Side-chain swaps in an antibody Fv modelled against chorismate mutase

The target was chorismate mutase from Peptoniphilus, possibly a single domain of it: MNDLEKMRIEIDEVDRKIVELFEERIDIAKRIGAWKKENGIEIFDSNREEKVIEKAICYLKDKSQKSEIADLFHKLMDISKDIQK

The starting Fv, numbered sequentially along each chain, with its residues marked VH or VL below: VH: QVQLVQSGAEVKKPGASVKVSCRASGYTFTVYSISWVRQAPGQGLEWMGWIDADDGETDYSQKLQGRVTMTTDTSTNTVYMELRTLQSDDTAVYYCARSLGLYYRYAFAYGMRVWGQGTTVTVSS VL: DVVMTQSPLSLPVTLGQPASISCRSSQSLLNSDGNNNLNWFQQGPGQSPRRLIYKGSDRDSGVPDRFSGSGSGTDFTLKISRVEAEDVGVYYCMQSLENPSTFGGGTKVEIK

The two are predicted to dock like this:
């Protein structure tokens, strides 16, 4: 097995973890939406959307990736909003 | 609570300069940018420029290029806007407003939700 | 620069009646991921602007549901389903696709 094949195995394992976390995130988002509906609270919150992206950028150790992480979390939030409709 | 607090009103003569401060609190200063918008009496809103709070990168309106300078001080979470060579038509209320960074795809989708209280600048002979 | 054109410039409205404000841009505000770079602001007398709508149609937190945004590309509309006394003020659209960000000329909403 050459070095490229080894690195592809490593990224495949990372991808599996990303999918697991994505499913967990979706589950949590659905539970939050259900709670808000039961309590008569509007599901979408633009203040929270900005805060999610702010926190994601703050988690980064390498700030050169801030536009990439913002793009990722924007997409995650769009998916979550569509699922909750 | 997220706040932008601006410096007080200024009265200036033509040809002078003004420097308005905008102090941020309640959020991570370096994640966002600050836009400056002005409003002449009885007029609409005019965008002046933008500064990234992280690296100090700026982009100014062409109308004001050469007369405006924006800076940051991350130790005090403050943005400054300096407008030079003032004329009477620079009389306006000057606002700072928070935007979400200079992220190419989405920077412009998440803009100006939080505004300062405004700073009145009067330029008169 | 992207030119933003609002109409009407003045909009007198009877309390409880609907209001509709139009905004047109000189070029499409739709970015490559399908989001519109169009915002709506409200400015009450003596107050700072307050954002109502972002992405063309998404309502900000705390904005009453009587406010709605619609449209895409170059033509956008802000609607108030039932005008209340607190809705008096000037409404601005703003494009955020390109620098300089540019505002419409404003629409003054007044109670008859």
């Amino acid at each position: 097995m050459n070095d490229l094949e080894k690195m592809r195995i490593e990224i495949d394992e990372v991808d599996r973890k990303i999918v697991e976390l994505f499913e967990e995130r979706i589950d949590i988002a659905k539970r939050i939406g259900a709670w808000k509906k039961e309590n008569g609270i509007e599901i979408f919150d633009s203040n929270r959307e900005e805060k999610v992206i702010e926190k994601a950028i703050c988690y980064l150790k390498d700030k050169s990736q801030k536009s990439e992480i913002a793009d990722l979390f924007h997409k995650l939030m769009d998916i979550s909003k569509d699922i909750q409709k | 609570q997220v706040q932008l607090v601006q410096s007080g009103a200024e009265v200036k003569k033509p040809g002078a300069s003004v420097k308005v401060s905008c102090r941020a609190s309640g959020y991570t200063f370096t994640v966002y940018s600050i836009s400056w918008v002005r409003q002449a009496p009885g007029q609409g809103l005019e965008w002046m420029g933008w500064i990234d709070a992280d690296d100090g990168e700026t982009d100014y309106s062409q109308k004001l290029q050469g007369r405006v300078t924006m800076t940051t001080d991350t130790s005090t979470n403050t943005v400054y806007m300096e407008l030079r060579t003032l004329q009477s038509d620079d009389t306006a209320v000057y606002y700072c407003a928070r935007s979400l960074g200079l992220y190419y795809r989405y920077a412009f989708a998440y803009g100006m939700r939080v505004w300062g209280q405004g700073t009145t600048v009067t330029v008169s002979s | 620069d992207v030119v933003m054109t609002q109409s009407p410039l003045s909009l007198p409205v009877t309390l409880g009646q609907p209001a509709s404000i139009s905004c047109r841009s000189s070029q499409s505000l739709l970015n490559s991921d399908g989001n519109n770079n169009l915002n709506w602001f409200q400015q009450g007398p003596g107050q700072s602007p307050r954002r109502l709508i972002y992405k063309g149609s998404d309502r900000d937190s705390g904005v009453p549901d009587r406010f709605s945004g619609s449209g895409s590309g170059t033509d956008f509309t802000l609607k108030i389903s039932r005008v209340e006394a607190e809705d008096v003020g000037v409404y601005y659209c703003m494009q955020s696709l390109e620098n300089p960000s540019t505002f419409g000329g404003g629409t003054k909403v007044e109670i008859k």

Every structure and binding effect described here was predicted by computation rather than measured.

The first candidate carried VH Y32E + VL D33T. VH Tyr32 had rested against the target's Glu54 and hydrogen-bonded to it, while VL Asp33 only grazed the target's His74. The pair likely made the Fv a far looser binder, by prediction, and the starting design remained the template for further swaps. No reliable complex emerged. Placing a carboxylate beside Glu54 may have caused repulsion, though neither swap was tested alone.

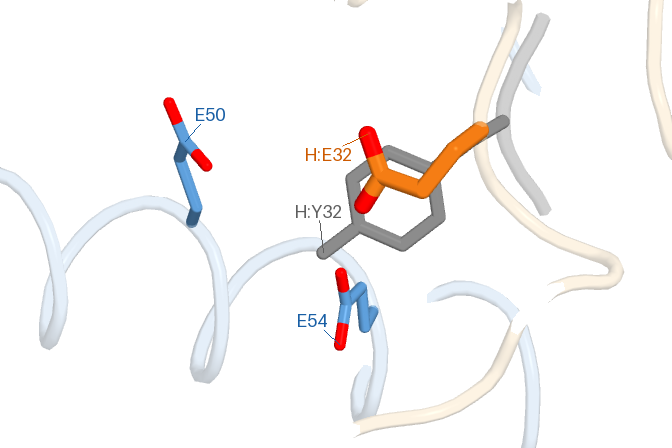
VH Y32E is shown near Glu50 and Glu54, with the old side chain gray, the new one orange and target residues blue. Each close-up shows one of several predicted models, with close polar atoms joined by dashes; a bond that most other predictions lack is treated as absent in the text.

In VH V31S + VH D52S + VH Y106K + VL R59Y, VH Val31 had lain against the target's Glu54 and Ile57, and VH Asp52 had formed a salt bridge with Lys66. VH Tyr106 had contacted Asp71 and His74, and VL Arg59 had brushed Glu42. On this prediction, the set would weaken binding, and it was dropped. Its placement was uncertain, so blame could not be divided among the swaps.

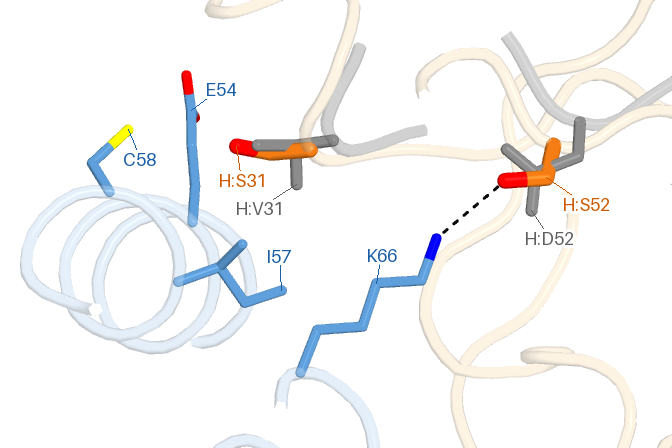
VH V31S + VH D52S is shown with the target's Glu54, Ile57, Cys58 and Lys66.

Next came VH Y32F + L100F + L102P + M112L. Besides VH Tyr32 at Glu54, this involved VH Leu100, which lay against the target's Ile53, and two residues without stable target contacts. The expectation was that these swaps strengthened binding, and the candidate became the template. VH Phe32 stayed against Glu54 without the hydrogen bond, VH Phe100 covered both Glu50 and Ile53, and VL Arg51 gained a salt bridge to Glu50. Broader aromatic packing plausibly helped, although proline may also have stiffened CDR-H3.

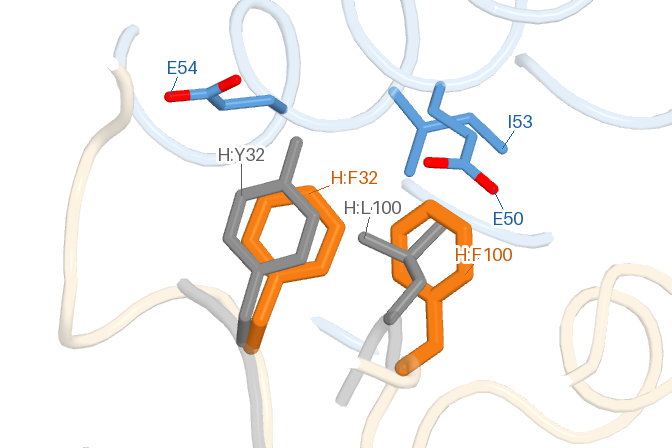
VH Y32F + L100F is shown with the target's Glu50, Ile53 and Glu54.

VH F100T + Y110R replaced that new phenylalanine along with VH Tyr110, which had contacted the target's Glu49 and Ile53 and hydrogen-bonded to His74. The modelled result was a looser binder than the template, which was kept. The Fv shifted, VH Thr100 scarcely reached Glu50, and VH Arg110 found no lasting partner despite the nearby acids. Removing both rings probably left the surface around Ile53 poorly covered.

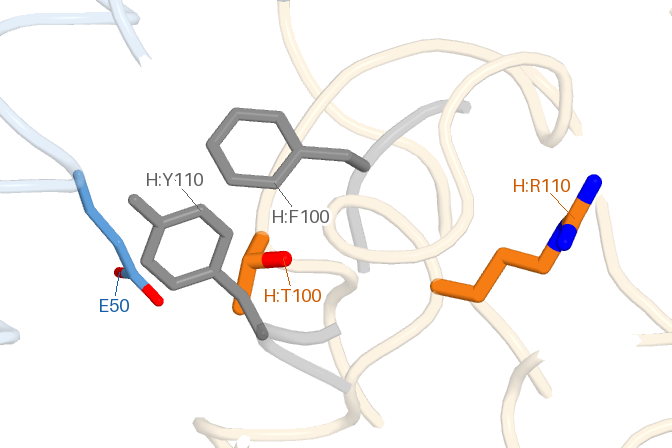
VH F100T + Y110R is shown near the target's Glu50, with the old binder laid onto the new pose.

VH F32W enlarged the ring resting on the target's Glu54. On this prediction, binding would be about the same, so VH Phe32 stayed. The tryptophan hydrogen-bonded to Glu54 and reached Glu50, which also gained contact with VH Tyr110 but lost it with VH Phe100. The larger ring seemed to redistribute packing more than add to it.

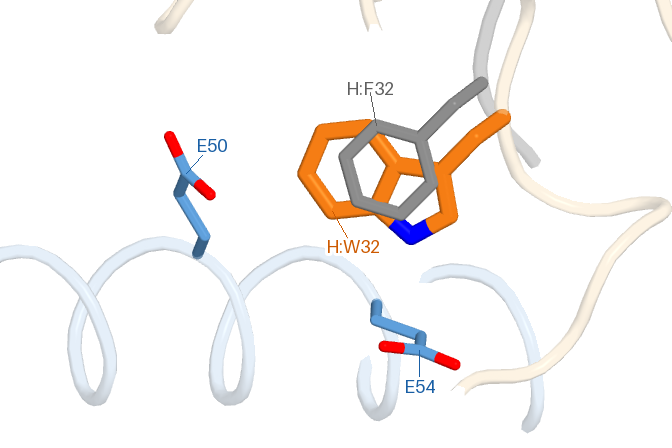
VH F32W is shown with the target's Glu50 and Glu54.

VH Y27N + F100V altered VH Tyr27, which just brushed the target's Glu54, and VH Phe100, which covered Glu50 and Ile53. The forecast was that the pair greatly weakened binding, and it was discarded. No dependable complex was obtained. Valine may have been too short to reach across Ile53, or VH Tyr27 may have been supporting the shape of CDR-H1.

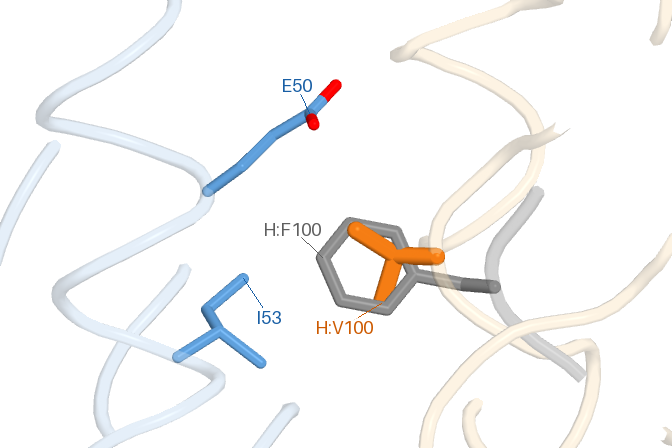
VH F100V is shown with the target's Glu50 and Ile53.

VH Y110S removed the ring that met the target's Glu49, Ile53 and His74. The Fv was predicted to be neither tighter nor looser, and the template stood. The serine only grazed Glu50. His74 lost hydrogen bonds from this position and from VL Asp33 and VL Asn35, but gained one from VL Lys55. For all its contacts, the tyrosine appeared dispensable here, perhaps because His74 could change partners.

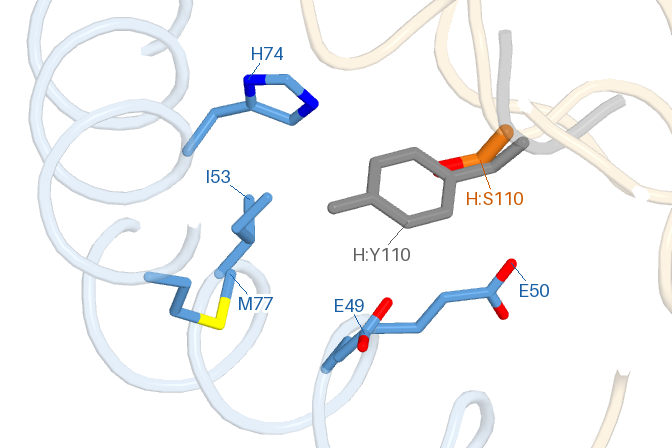
VH Y110S is shown with the target's Glu49, Glu50, Ile53, His74 and Met77.

VH Y110R + VL D33E + VL Y54K + VL D58N changed the same tyrosine and three VL residues. VL Asp33 had hydrogen-bonded to the target's His74 while sitting near the like-charged Asp78. VL Tyr54 had contacted Ser46 and hydrogen-bonded to Glu49, and VL Asp58 had paired with Lys81. On this prediction, binding would be much weaker, and the set was rejected. The complex could not be placed reliably. Added positive charge evidently did not suffice on this acidic surface, perhaps because specific pairings were sacrificed.

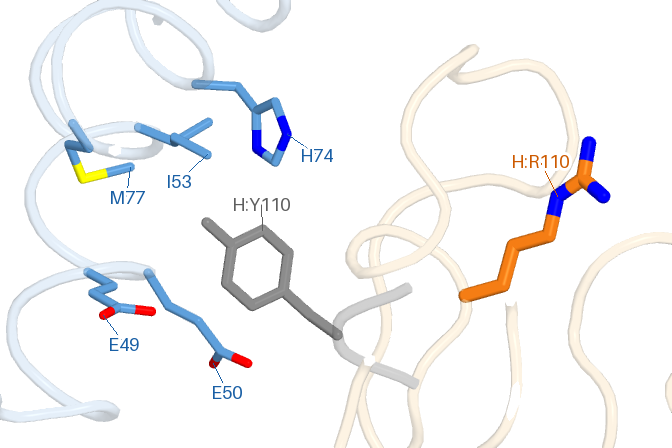
VH Y110R is shown with the target's Glu49, Glu50, Ile53, His74 and Met77, the variant laid onto the earlier pose.

VH R105Y replaced an arginine that formed a salt bridge with the target's Asp71. The expectation was that it left binding essentially unchanged, and it was not adopted. The tyrosine hardly reached Asp71, while His74 traded its hydrogen bond from VH Tyr110 to VL Lys55. The salt bridge was probably worth little, as is common for pairs exposed to water.

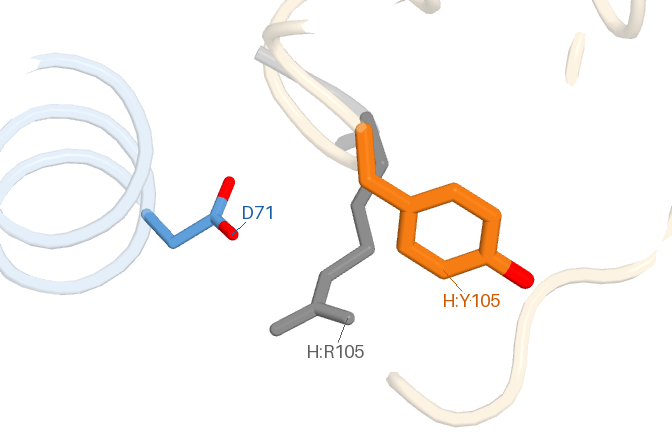
VH R105Y is shown with the target's Asp71.

In VH E57T + VL N35Y, VH Glu57 had no stable target contact, whereas VL Asn35 had hydrogen-bonded to the target's His74 and Asp78. The modelled Fv was about as tight a binder as the template, which was retained. VH Thr57 remained out of contact, and VL Tyr35 lay against both former partners of the asparagine. Ring packing may have compensated for the lost hydrogen bonds.

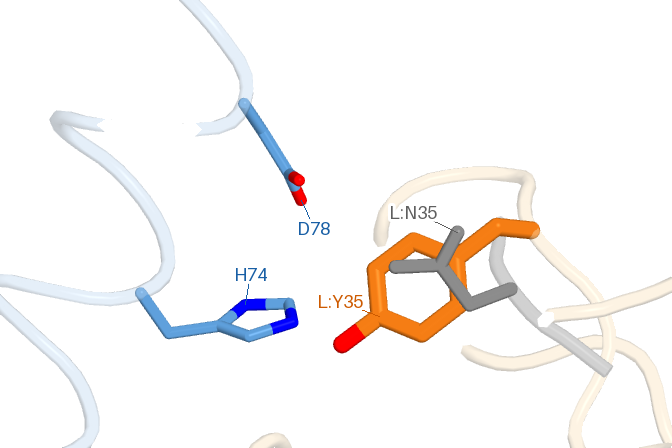
VL N35Y is shown with the target's His74 and Asp78.

VH F108L changed a CDR-H3 residue with no lasting hold on the target. On this prediction, the swap would make binding stronger, and it entered the template. The leucine made no stable contact either. However, VH Tyr110 now hydrogen-bonded to the target's Glu49 and touched Glu50, and VL Tyr54 settled against Glu49, while His74 lost hydrogen bonds to VH Tyr110, VL Asp33 and VL Asn35. The benefit was presumably indirect, through the way the loop sat.

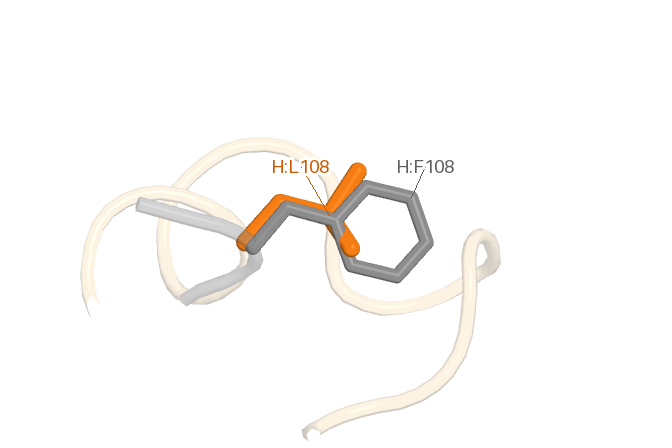
VH F108L is shown, with no target residue near enough to be drawn.

VH D52E lengthened an acidic side chain that by now only skimmed the target's Lys66. The forecast was that binding stayed much the same, and the aspartate was kept. The glutamate did form a salt bridge with Lys66, but the cost of desolvating and ordering two flexible side chains may have cancelled the gain.

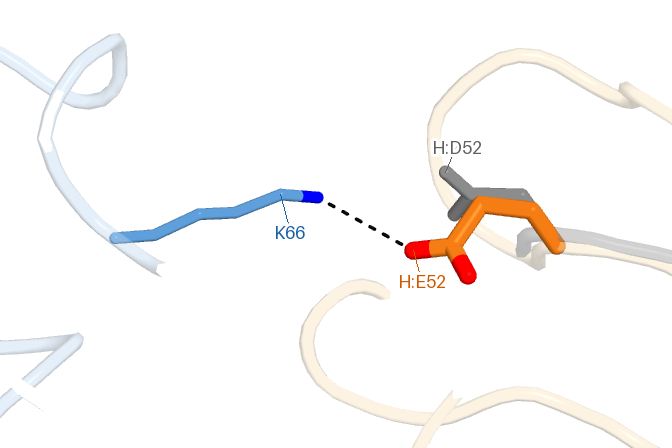
VH D52E is shown with the target's Lys66.

VH Y106G + A107L altered neighbours in CDR-H3. VH Tyr106 had rested on the target's Asp71, and VH Ala107 had barely reached Ile53 and His74. The pair gave a tighter predicted binder and became the template. The backbone of VH Gly106 hydrogen-bonded to His74, VH Leu107 nestled against Ile53 and His74, and VH Tyr103 gained contact with Lys66. Glycine may have let the loop approach while leucine filled a hydrophobic gap, but their contributions were not separated.

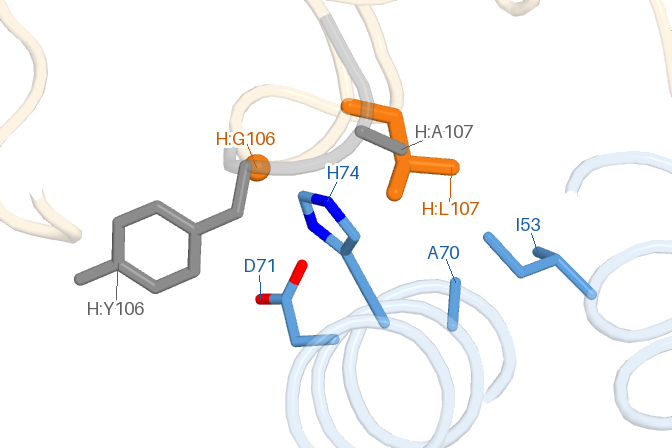
VH Y106G + A107L is shown with the target's Ile53, Ala70, Asp71 and His74.

In VL N35H + D60S, VL Asn35 had hydrogen-bonded to the target's Asp78, and VL Asp60 to Ser46. On this prediction, binding would be weaker, so both originals stayed. The histidine preserved the bond to Asp78, but VL Ser60 hardly touched Ser46. Although VL Arg51 and VL Ser61 made new hydrogen bonds nearby, these perhaps could not replace a charged acceptor.

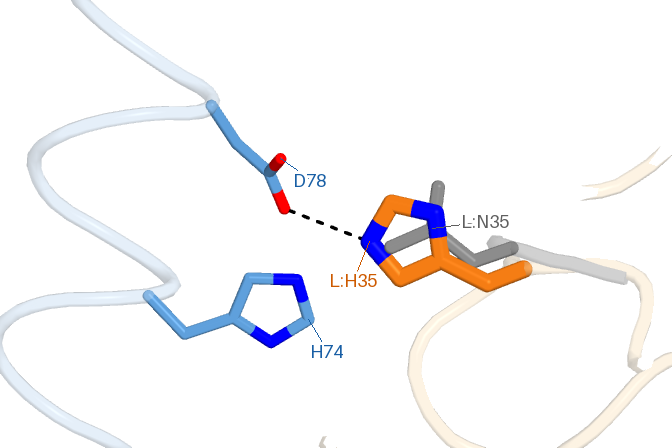
VL N35H is shown with the target's His74 and Asp78.

VL D33N + D60S changed the same partner of Ser46 together with VL Asp33, which sat near the target's like-charged Asp78. The expectation was that the pair weakened binding, and it was set aside. VL Asn33 merely brushed His74, and VL Ser60 again lost the bond to Ser46. Removing the apparent repulsion brought no net benefit. The recurring D60S was the natural suspect, though it was never isolated.

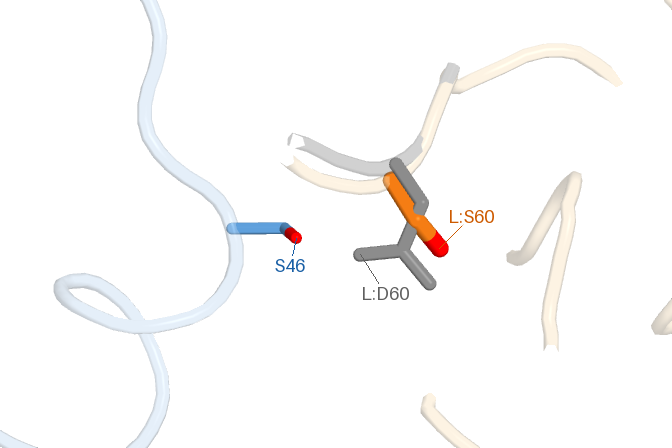
VL D60S is shown with the target's Ser46.

VH D52N neutralised a residue that had no stable target contact in this template. The Fv was computed to bind neither more tightly nor more loosely, and the swap was not kept. The asparagine also found no partner. Together with D52E, this suggested that charge at this position mattered little.

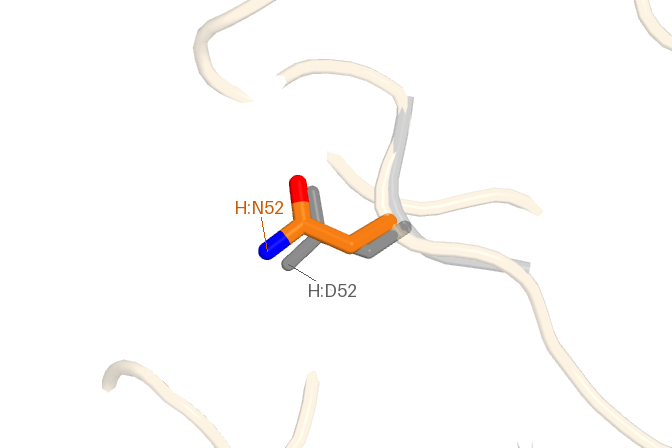
VH D52N is shown, with no target residue near enough to be drawn.

In VH Y27K + Y110L, VH Tyr27 had grazed the target's Lys51 and Glu54. VH Tyr110 had hydrogen-bonded to Glu49 and also contacted Glu50, Ile53 and His74. On this prediction, binding would be far weaker, and the template stood. VH Lys27 made no lasting contact, VH Leu110 only skimmed the tyrosine's partners, and VH Thr28 lost its backbone hydrogen bond to Glu54 and its contact with Cys58. Since serine had been tolerated at VH 110, albeit in an earlier template, a disturbed CDR-H1 seemed the likelier cause.

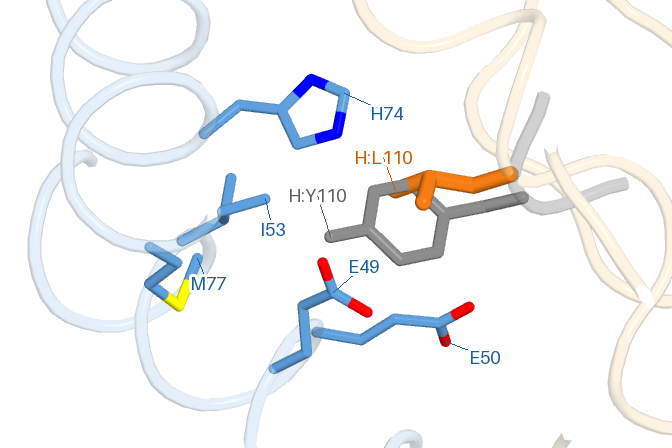
VH Y110L is shown with the target's Glu49, Glu50, Ile53, His74 and Met77.

VL D33S + N35S shortened VL Asp33, near the target's Asp78, and VL Asn35, which hydrogen-bonded to it. The forecast was that the pair weakened binding, and it was rejected. VL Ser33 made no stable contact, VL Ser35 only grazed His74, and VH Gly106 lost its backbone bond to His74. The serines were probably too short to support this edge of the interface.

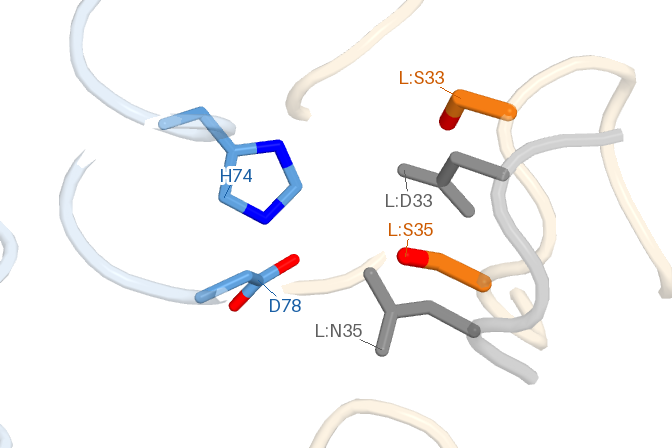
VL D33S + N35S is shown with the target's His74 and Asp78.

The best design therefore carried VH Y32F + L100F + L102P + Y106G + A107L + F108L + M112L, with VL unchanged. It was predicted to bind far better than the starting Fv, through an interface modelled with moderate confidence.

Its sequence was: VH: QVQLVQSGAEVKKPGASVKVSCRASGYTFTVFSISWVRQAPGQGLEWMGWIDADDGETDYSQKLQGRVTMTTDTSTNTVYMELRTLQSDDTAVYYCARSFGPYYRGLLAYGLRVWGQGTTVTVSS VL: DVVMTQSPLSLPVTLGQPASISCRSSQSLLNSDGNNNLNWFQQGPGQSPRRLIYKGSDRDSGVPDRFSGSGSGTDFTLKISRVEAEDVGVYYCMQSLENPSTFGGGTKVEIK

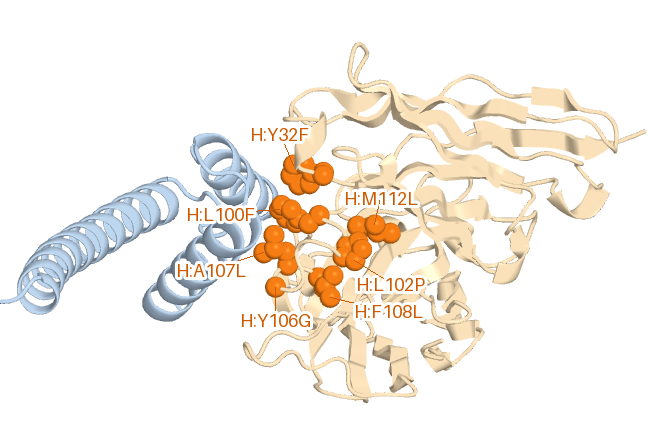
The final complex is shown with the target pale blue, the binder pale orange and the side chains changed from the start as orange spheres.

The predictions favored hydrophobic cover over the target's Ile53 and its neighbours, supplied by phenylalanine at VH 100 and leucine at VH 107, with glycine at VH 106 offering its backbone to His74. They also favored leucine over phenylalanine at VH 108, outside direct contact. The target's Glu54 suited an aromatic ring at VH 32, with or without a hydrogen bond, alongside VH Thr28 and VH Val31.

Around this core, the preferred design matched charges locally. VH Arg98, VH Arg113 and VL Arg51 met the target's Glu50, VL Lys55 met Asp78, VL Asp58 met Lys81, and VH Asp54 met Lys66. VL Asp60 and VL Asn35 hydrogen-bonded to Ser46 and Asp78, respectively. VH 52, VH 105 and, at least for serine, VH 110 tolerated change.

The predictions argued against an acid at VH 32, short branched residues at VH 100, arginine at VH 110, serine at VL 60, and replacing VH Tyr27 or VL Asp33. Each of these warnings came from combined swaps, so none could be pinned on one residue alone.